# Mutating an antibody Fv against a DUF4325 domain-containing protein

The target is a DUF4325 domain-containing protein from Pseudomonadota: MGETMIIVAKDFSRAPAGRFISDGPNSGTRFRDDYLVPALNRGDDVVVQLDGVRAYGSSFLDEAFGGLKRMGYAAADLVKRIKLLSSDPSLVAEIRGYWS

The starting Fv, numbered sequentially along each chain: VH: EVQLVESGGGLVQPGGSLRLSCAASGFTFSNDFMNWVRQAPGKGLEWVGEILHKANDYTTHYAESVKGRFTISRDDSKNSLYLQMNSLKTEDTAVYYCAREPDPPFRSDSPDYNEEPWGQGTTVTVSS VL: DIVMTQTPLSLSVTPGQPASISCKSSQSLLEELLARFLNWVLQKPGQSPQRLIYEASKRASGVPDRFSGSGSGTDFTLKISRVEAEDVGVYYCMQDLDPDTFGQGTKLEIK

Computed backbone of the complex, before any changes:
Amino acid sequence: MGETMIIVAKDFSRAPAGRFISDGPNSGTRFRDDYLVPALNRGDDVVVQLDGVRAYGSSFLDEAFGGLKRMGYAAADLVKRIKLLSSDPSLVAEIRGYWS
Amino acid sequence: EVQLVESGGGLVQPGGSLRLSCAASGFTFSNDFMNWVRQAPGKGLEWVGEILHKANDYTTHYAESVKGRFTISRDDSKNSLYLQMNSLKTEDTAVYYCAREPDPPFRSDSPDYNEEPWGQGTTVTVSS
Amino acid sequence: DIVMTQTPLSLSVTPGQPASISCKSSQSLLEELLARFLNWVLQKPGQSPQRLIYEASKRASGVPDRFSGSGSGTDFTLKISRVEAEDVGVYYCMQDLDPDTFGQGTKLEIK
Repeated sequence: MGETMIIVAKDFSRAPAGRFISDGPNSGTRFRDDYLVPALNRGDDVVVQLDGVRAYGSSFLDEAFGGLKRMGYAAADLVKRIKLLSSDPSLVAEIRGYWS
Repeated sequence: EVQLVESGGGLVQPGGSLRLSCAASGFTFSNDFMNWVRQAPGKGLEWVGEILHKANDYTTHYAESVKGRFTISRDDSKNSLYLQMNSLKTEDTAVYYCAREPDPPFRSDSPDYNEEPWGQGTTVTVSS
Repeated sequence: DIVMTQTPLSLSVTPGQPASISCKSSQSLLEELLARFLNWVLQKPGQSPQRLIYEASKRASGVPDRFSGSGSGTDFTLKISRVEAEDVGVYYCMQDLDPDTFGQGTKLEIK
């Protein structure tokens, strides 16, 4: 049982944007498939540090996080295994809303 | 080889306008954020502003000291960054540098941090 | 607004002796986070700035190992174990977590 820390602004992008890979290199599909899914499939708990990013688009967040539920991850498991670190409570609420 | 070359500096009166350019080569310009940084004579470095890449709709951010007077733009087809400076004040007198900010910093086409180039700068003098 | 405060603002060092420069930020949300965005930049006389240290402690390519960075939270330090004549210039700490801000600079001179 391990833990994976992902600092979005340092490890992925300072301005993630777009839903699909065709939308650009910093899309929600890329973050989900290259960072979240591999950590979850290893059995890790995942800590996502959201601060330091210039902006998050709703399409990015929906595909990165809501896309996990659409792929078949149980919402209860996502809530339990993915810890969101943010100075913005409304961002955390939005992300958790994609799992409802 | 990564290169950044600033141009367009000169002498201008208070209240005037000036447009600076930065020509980039040796990297994938369209993948980077770009910054303007300035240095007043005998003073330290001051961040002026940034412009993000296309995926973020080229969103810009500015230091409070220049907000509303300066506009950053870019043309990815020409590998060029611009700084439009309006309503210039004597306090804007400085050497202006452009600088790249890779996103993310560890991409294969983003060299070591010491290879994040700063140009040689272009001098703006605001004086009556 | 993250304010970066450097001390000392001026430093005069005999060649071969150590030097130490401190940088303090006005706030940090998380100790580990600010360190990941803490840089040291050197501007030698008549030259453009160049990055020496990134992520608080990592040396940029080509930077001699006599330069070292450390720190966490809001307190960071640049050390030069043996100052050489080529090390003269102005040293800036800089954070790029929020929109970039620089410390005031520390001018290093040879005695």

All structures and changes in binding described here are computed predictions, not measurements.

## The heavy-chain loops and VL CDR-L2

Round 1 mutates VH Glu50 to Gln, replacing a CDR-H2 residue that forms a salt bridge with target Arg54. The mutation is expected to hurt. Gln50 hydrogen-bonds to target Arg14 instead, the pose shifts, and both a VH Asn56 hydrogen bond and a VL Glu55 salt bridge disappear. The negative charge probably helps hold the Fv in register.

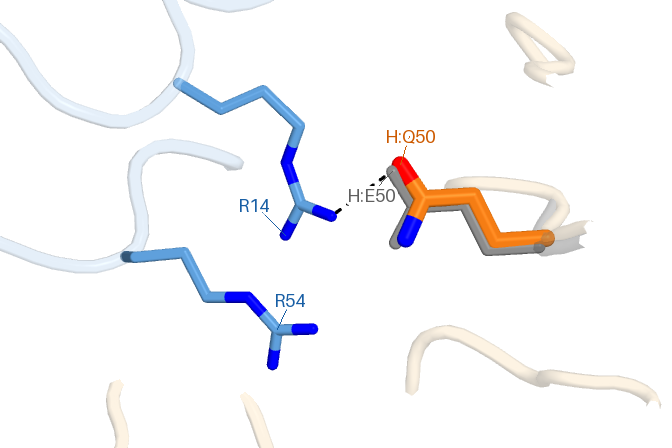
VH Glu50 to Gln, with the old side chain in gray, the new one in orange, and target Arg14 and Arg54 in blue. Dashes in these pictures mark polar contacts in a single prediction; some don't hold up in repeat predictions, and the text doesn't count them.

Round 2 changes VH Pro105 to Gln in CDR-H3, where the proline rests against target Lys10. The variant ranks lower than the start. Gln105 reaches target Phe12, Pro25, Asn26 and Arg30, but nearby VH Asp103 loses its hold on target Ser13 and the Arg14 backbone. The new contacts apparently do not repay that loss.

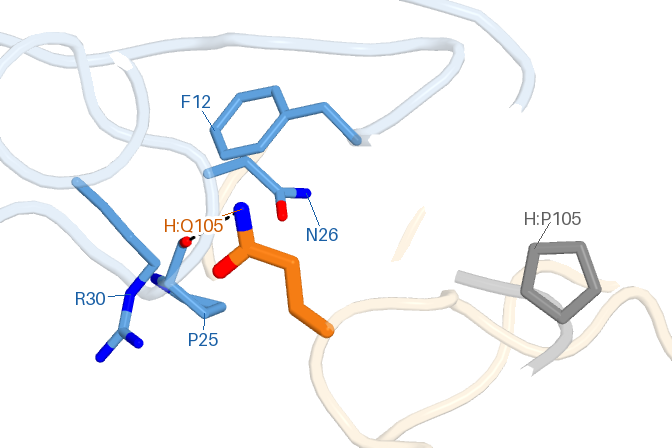
VH Pro105 to Gln, with target Phe12, Pro25, Asn26 and Arg30.

Round 3 takes VH Asp103 to His. The aspartate hydrogen-bonds to target Ser13, Asn26 and the backbone of Arg14. This mutation is expected to reduce affinity sharply. No reliable pose emerges, so contacts cannot explain the result, though a bulky ring is plausibly a poor substitute for a compact, charged hydrogen-bond acceptor.

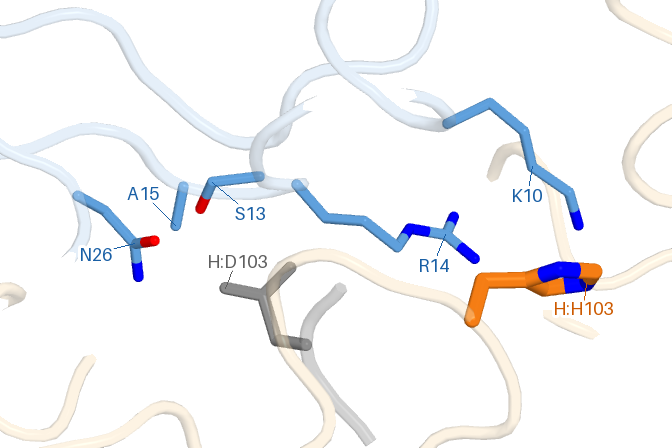
VH Asp103 to His, laid onto the earlier pose beside target Lys10, Ser13, Arg14, Ala15 and Asn26.

Round 4 mutates VL Glu55 to His in CDR-L2, where the glutamate lies against target Lys10 and pairs with its charge. The variant ranks lower, so the start remains the working design. His55 finds no lasting partner, and VL Arg36 loses its backbone hydrogen bond to Lys10 while their positive charges come close. The acid likely helps offset these neighboring basic residues.

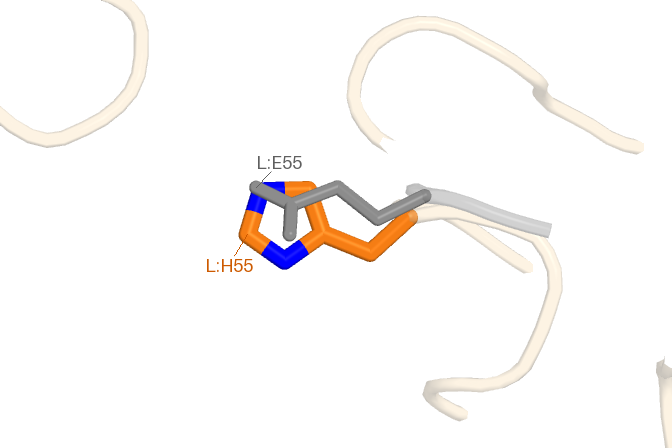
VL Glu55 to His, with no target residue near enough to be drawn.

Round 5 changes VH Pro105 to Val, again replacing the ring that touches target Lys10. This is expected to enhance affinity greatly, and the variant becomes the working design. Val105 forms a backbone-to-backbone hydrogen bond with target Phe12 and nestles against that residue, Ser13, Pro25 and Asn26. VH Pro104 takes over the Lys10 contact, and VH Phe106 meets Pro25.

Unlike proline, valine has a backbone NH to donate. So does glutamine, however, so compact shape probably matters too: beside valine, VH Asp103 gives up its bond to Asn26 but keeps those to Ser13 and Arg14.

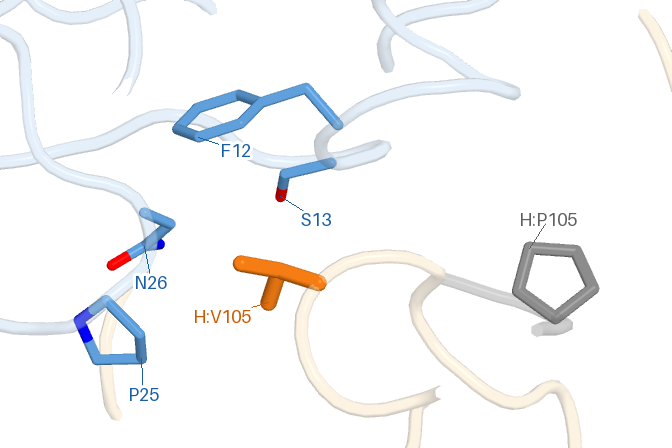
VH Pro105 to Val, with target Phe12, Ser13, Pro25 and Asn26.

## CDR-L3 and CDR-H2

Round 6 takes VL Pro99 to Leu at a CDR-L3 position with no consistent target contact. The mutation is expected to help and is carried forward. Leu99 only grazes target Arg54, but its surroundings rearrange. VL Asp96 gains a salt bridge to target Arg14 and a backbone hydrogen bond to Arg54, and VL Phe37 reaches target Gly52, while VH Glu101 and VL Leu97 lose bonds to Arg54. Removing the rigid proline may let the loop settle more favorably.

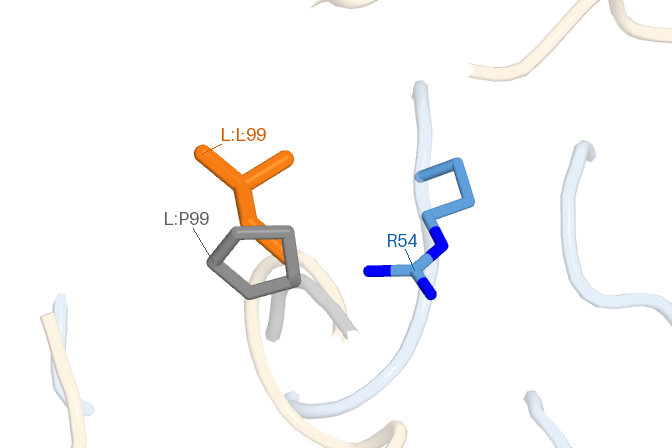
VL Pro99 to Leu, with target Arg54.

Round 7 mutates VH Asn56 to Ala in CDR-H2. The asparagine touches target Ala15 and hydrogen-bonds to its backbone. Predicted affinity is essentially unchanged, and the working design keeps Asn56. Alanine makes only faint contact with Ala15, which suggests that the hydrogen bond is worth little overall.

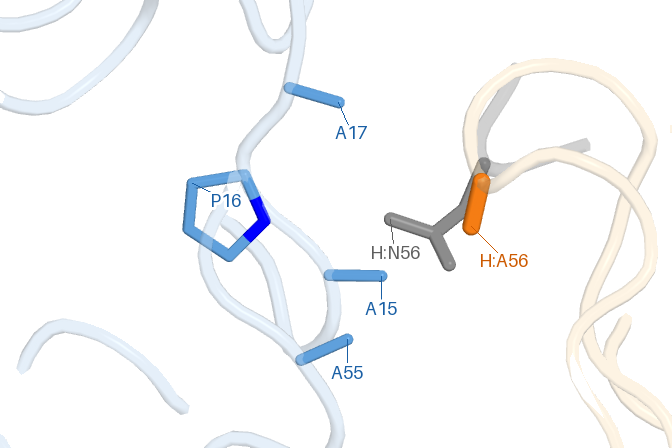
VH Asn56 to Ala, with target Ala15, Pro16, Ala17 and Ala55.

Round 8 changes VL Asp100 to Ile, replacing a salt-bridge partner of target Arg54. The variant ranks lower. Ile100 makes no stable contact with the target, and although VH Glu101 now pairs with Arg54, that does not seem to make up for the missing light-chain acid.

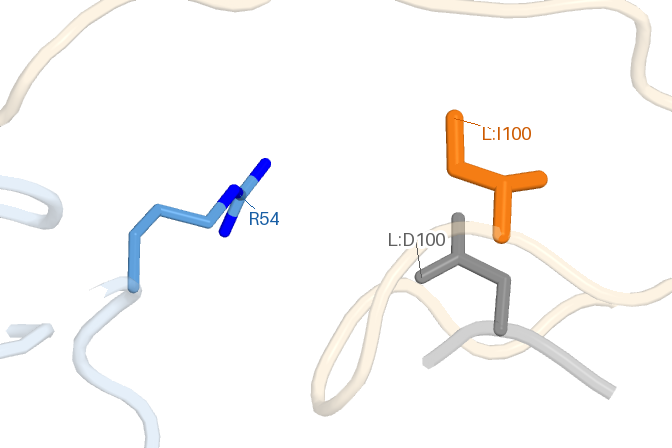
VL Asp100 to Ile, with target Arg54.

Round 9 takes VH Ala55 to Thr, where the alanine just brushes target Ala17 and Asn26. The variant ranks about level with the working design and is not kept. Thr55 adds a hydrogen bond to Asn26, perhaps worth no more than the bonds to water that it replaces.

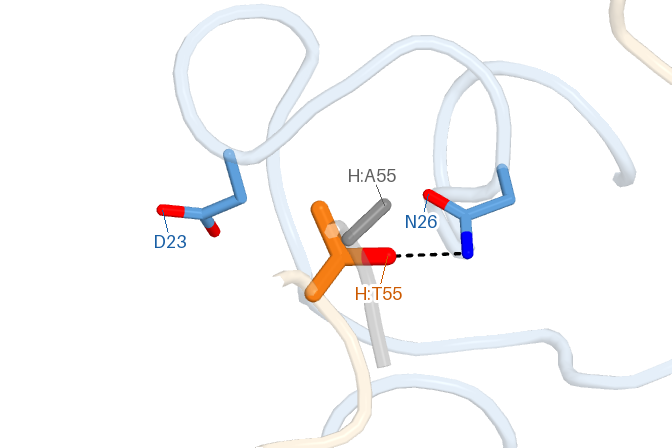
VH Ala55 to Thr, with target Asp23 and Asn26.

Round 10 mutates VH Asn56 to Leu, again removing the amide that bonds to the backbone of target Ala15. This is expected to hurt badly. The pose shifts and Leu56 lands against target Asp51. VH Phe33 loses its packing with Ala15, as do VH Glu50 and Leu52 with target Arg54. Since alanine is tolerated here, the likely problem is leucine's hydrophobic bulk more than the lost hydrogen bond.

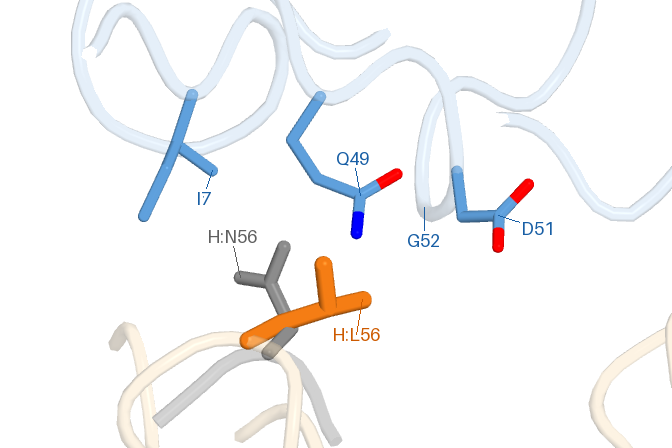
VH Asn56 to Leu, with target Ile7, Gln49, Asp51 and Gly52.

Round 11 combines VH Ala55 to Leu with VH Asn56 to Ala. The old alanine skims target Ala17 and Asn26, and the asparagine bonds to target Ala15. The pair is expected to enhance affinity, and both mutations enter the working design. Leu55 rests on Asn26, Ala56 stays in light contact with Ala15, and VL Leu99 gains a backbone hydrogen bond to target Arg54. Because Ala56 alone is neutral, the added packing at 55 probably supplies the gain, though it may depend on the smaller neighbor.

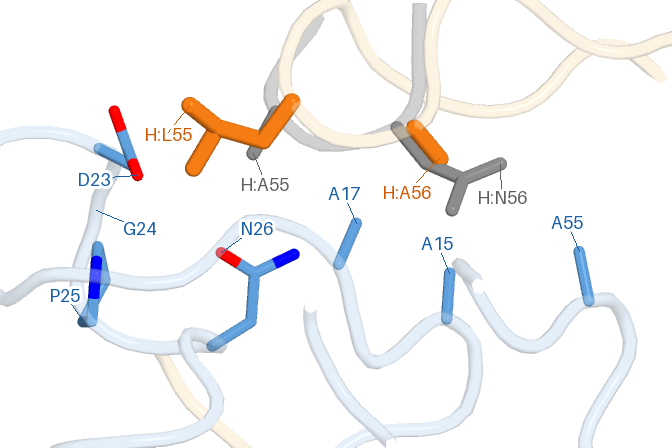
VH Ala55 to Leu and Asn56 to Ala, with target residues including Ala15, Ala17, Pro25 and Asn26.

## Around target Arg14, Arg54 and Lys10

Round 12 pairs VH Leu55 to Ala with VH Glu101 to Gln. The leucine contacts target Asn26, and the CDR-H3 glutamate forms a salt bridge with target Arg14. The variant ranks lower. Ala55 scarcely reaches target Ala17 and Asn26, Gln101 only grazes Arg14 and target Arg54, and the VL Leu99 backbone bond is lost. Reduced packing and the missing charge may both contribute.

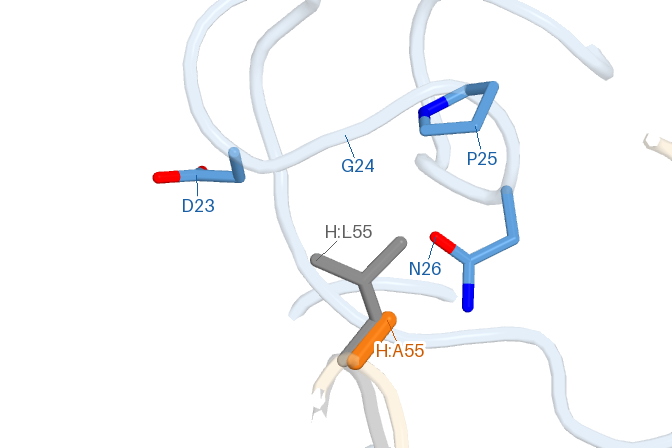
VH Leu55 to Ala, with target Asp23, Gly24, Pro25 and Asn26.

Round 13 changes VH Leu52 to Lys and VL Asp98 to Ser. Leu52 lies against target Arg54, which Asp98 touches only lightly. Together they are expected to reduce affinity substantially. Both new residues make marginal contact with Arg54, as Lys52 does with target Arg14, and VH Phe33 and Glu50 no longer pack against Arg54. A positive charge near these arginines and the loss of an acid could each be unfavorable, but their effects cannot be separated.

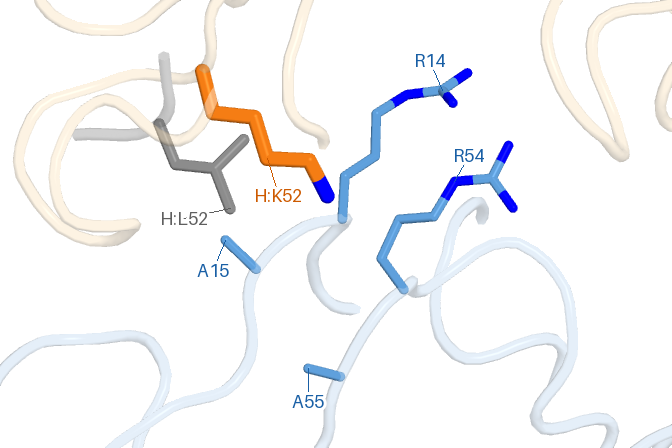
VH Leu52 to Lys, with target Arg14, Ala15, Arg54 and Ala55.

Round 14 takes VH Phe106 to Leu and VL Asp100 to Trp. The phenylalanine sits on target Pro25, and the aspartate pairs with target Arg54. The variant ranks far lower. Leu106 keeps the Pro25 contact, but Trp100 finds no steady partner, and VH Glu50 and His61 lose their packing with Arg54. The lost salt bridge echoes round 8, although tryptophan's size or the smaller residue at VH 106 may add to the cost.

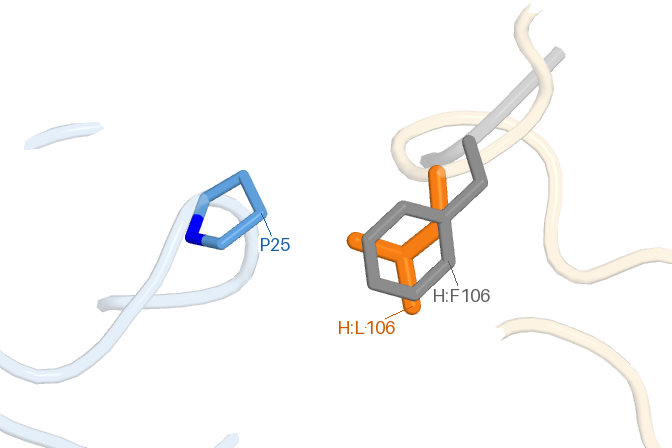
VH Phe106 to Leu, with target Pro25.

Round 15 mutates VL Phe37 to Asp in CDR-L1, where the ring touches target Ala9, Lys10, Arg14 and Gly52. The mutation is expected to hurt severely. Asp37 forms salt bridges with Lys10 and Arg14, but VL Glu55 loses its own bridge to Lys10, and VH His61 and VL Leu99 lose contacts with target Arg54. Extra charge pairing apparently cannot replace the broad packing of the ring.

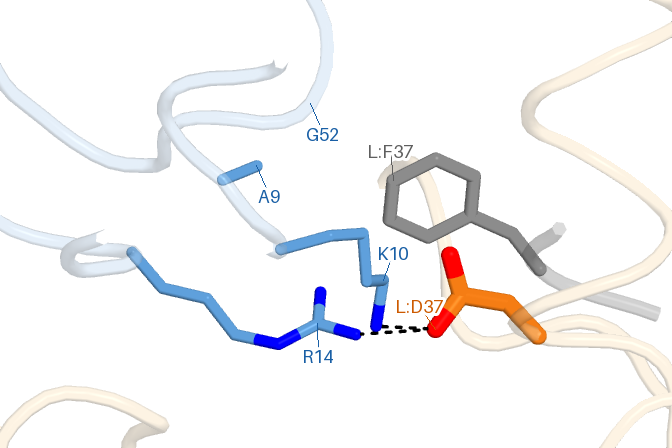
VL Phe37 to Asp, with target Ala9, Lys10, Arg14 and Gly52.

## The whole interface

The best design is the working design from round 11, carrying VH Ala55 to Leu, Asn56 to Ala and Pro105 to Val, plus VL Pro99 to Leu. It ranks far higher than the start, and its interface is predicted with confidence.

Its sequence: VH: EVQLVESGGGLVQPGGSLRLSCAASGFTFSNDFMNWVRQAPGKGLEWVGEILHKLADYTTHYAESVKGRFTISRDDSKNSLYLQMNSLKTEDTAVYYCAREPDPVFRSDSPDYNEEPWGQGTTVTVSS VL: DIVMTQTPLSLSVTPGQPASISCKSSQSLLEELLARFLNWVLQKPGQSPQRLIYEASKRASGVPDRFSGSGSGTDFTLKISRVEAEDVGVYYCMQDLDLDTFGQGTKLEIK

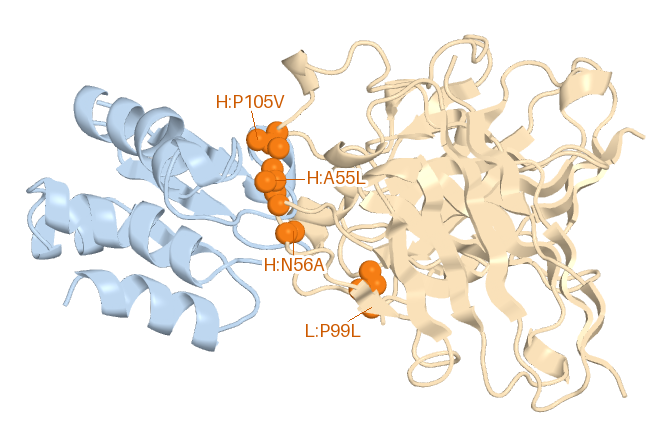
The final complex, with the target in pale blue, the Fv in pale orange and the mutated side chains as orange spheres.

The predictions favor a binder that meets target Lys10, Arg14 and Arg54 with both acids and packing surfaces. VL Glu55 pairs with Lys10, VH Glu101 and VL Asp96 with Arg14, and VH Glu50 and VL Asp100 with Arg54. Aromatic or aliphatic side chains at VL 37, VH 33 and VH 52 lie against this same basic group.

Along target Phe12 to Arg14, they favor aspartate at VH 103 and a compact residue with a free backbone NH, such as valine, at VH 105. Leucine is preferred to proline at VL 99, and leucine at VH 55 suits target Asn26 when paired with a small residue at VH 56.

The changes to avoid, on these predictions, are removing the paired acids, placing histidine at VH 103, glutamine at VH 105 or leucine at VH 56, and probably adding positive charge near the target's arginines. A new hydrogen bond or salt bridge is not enough to improve predicted binding, particularly when it costs an established contact such as the ring at VL 37.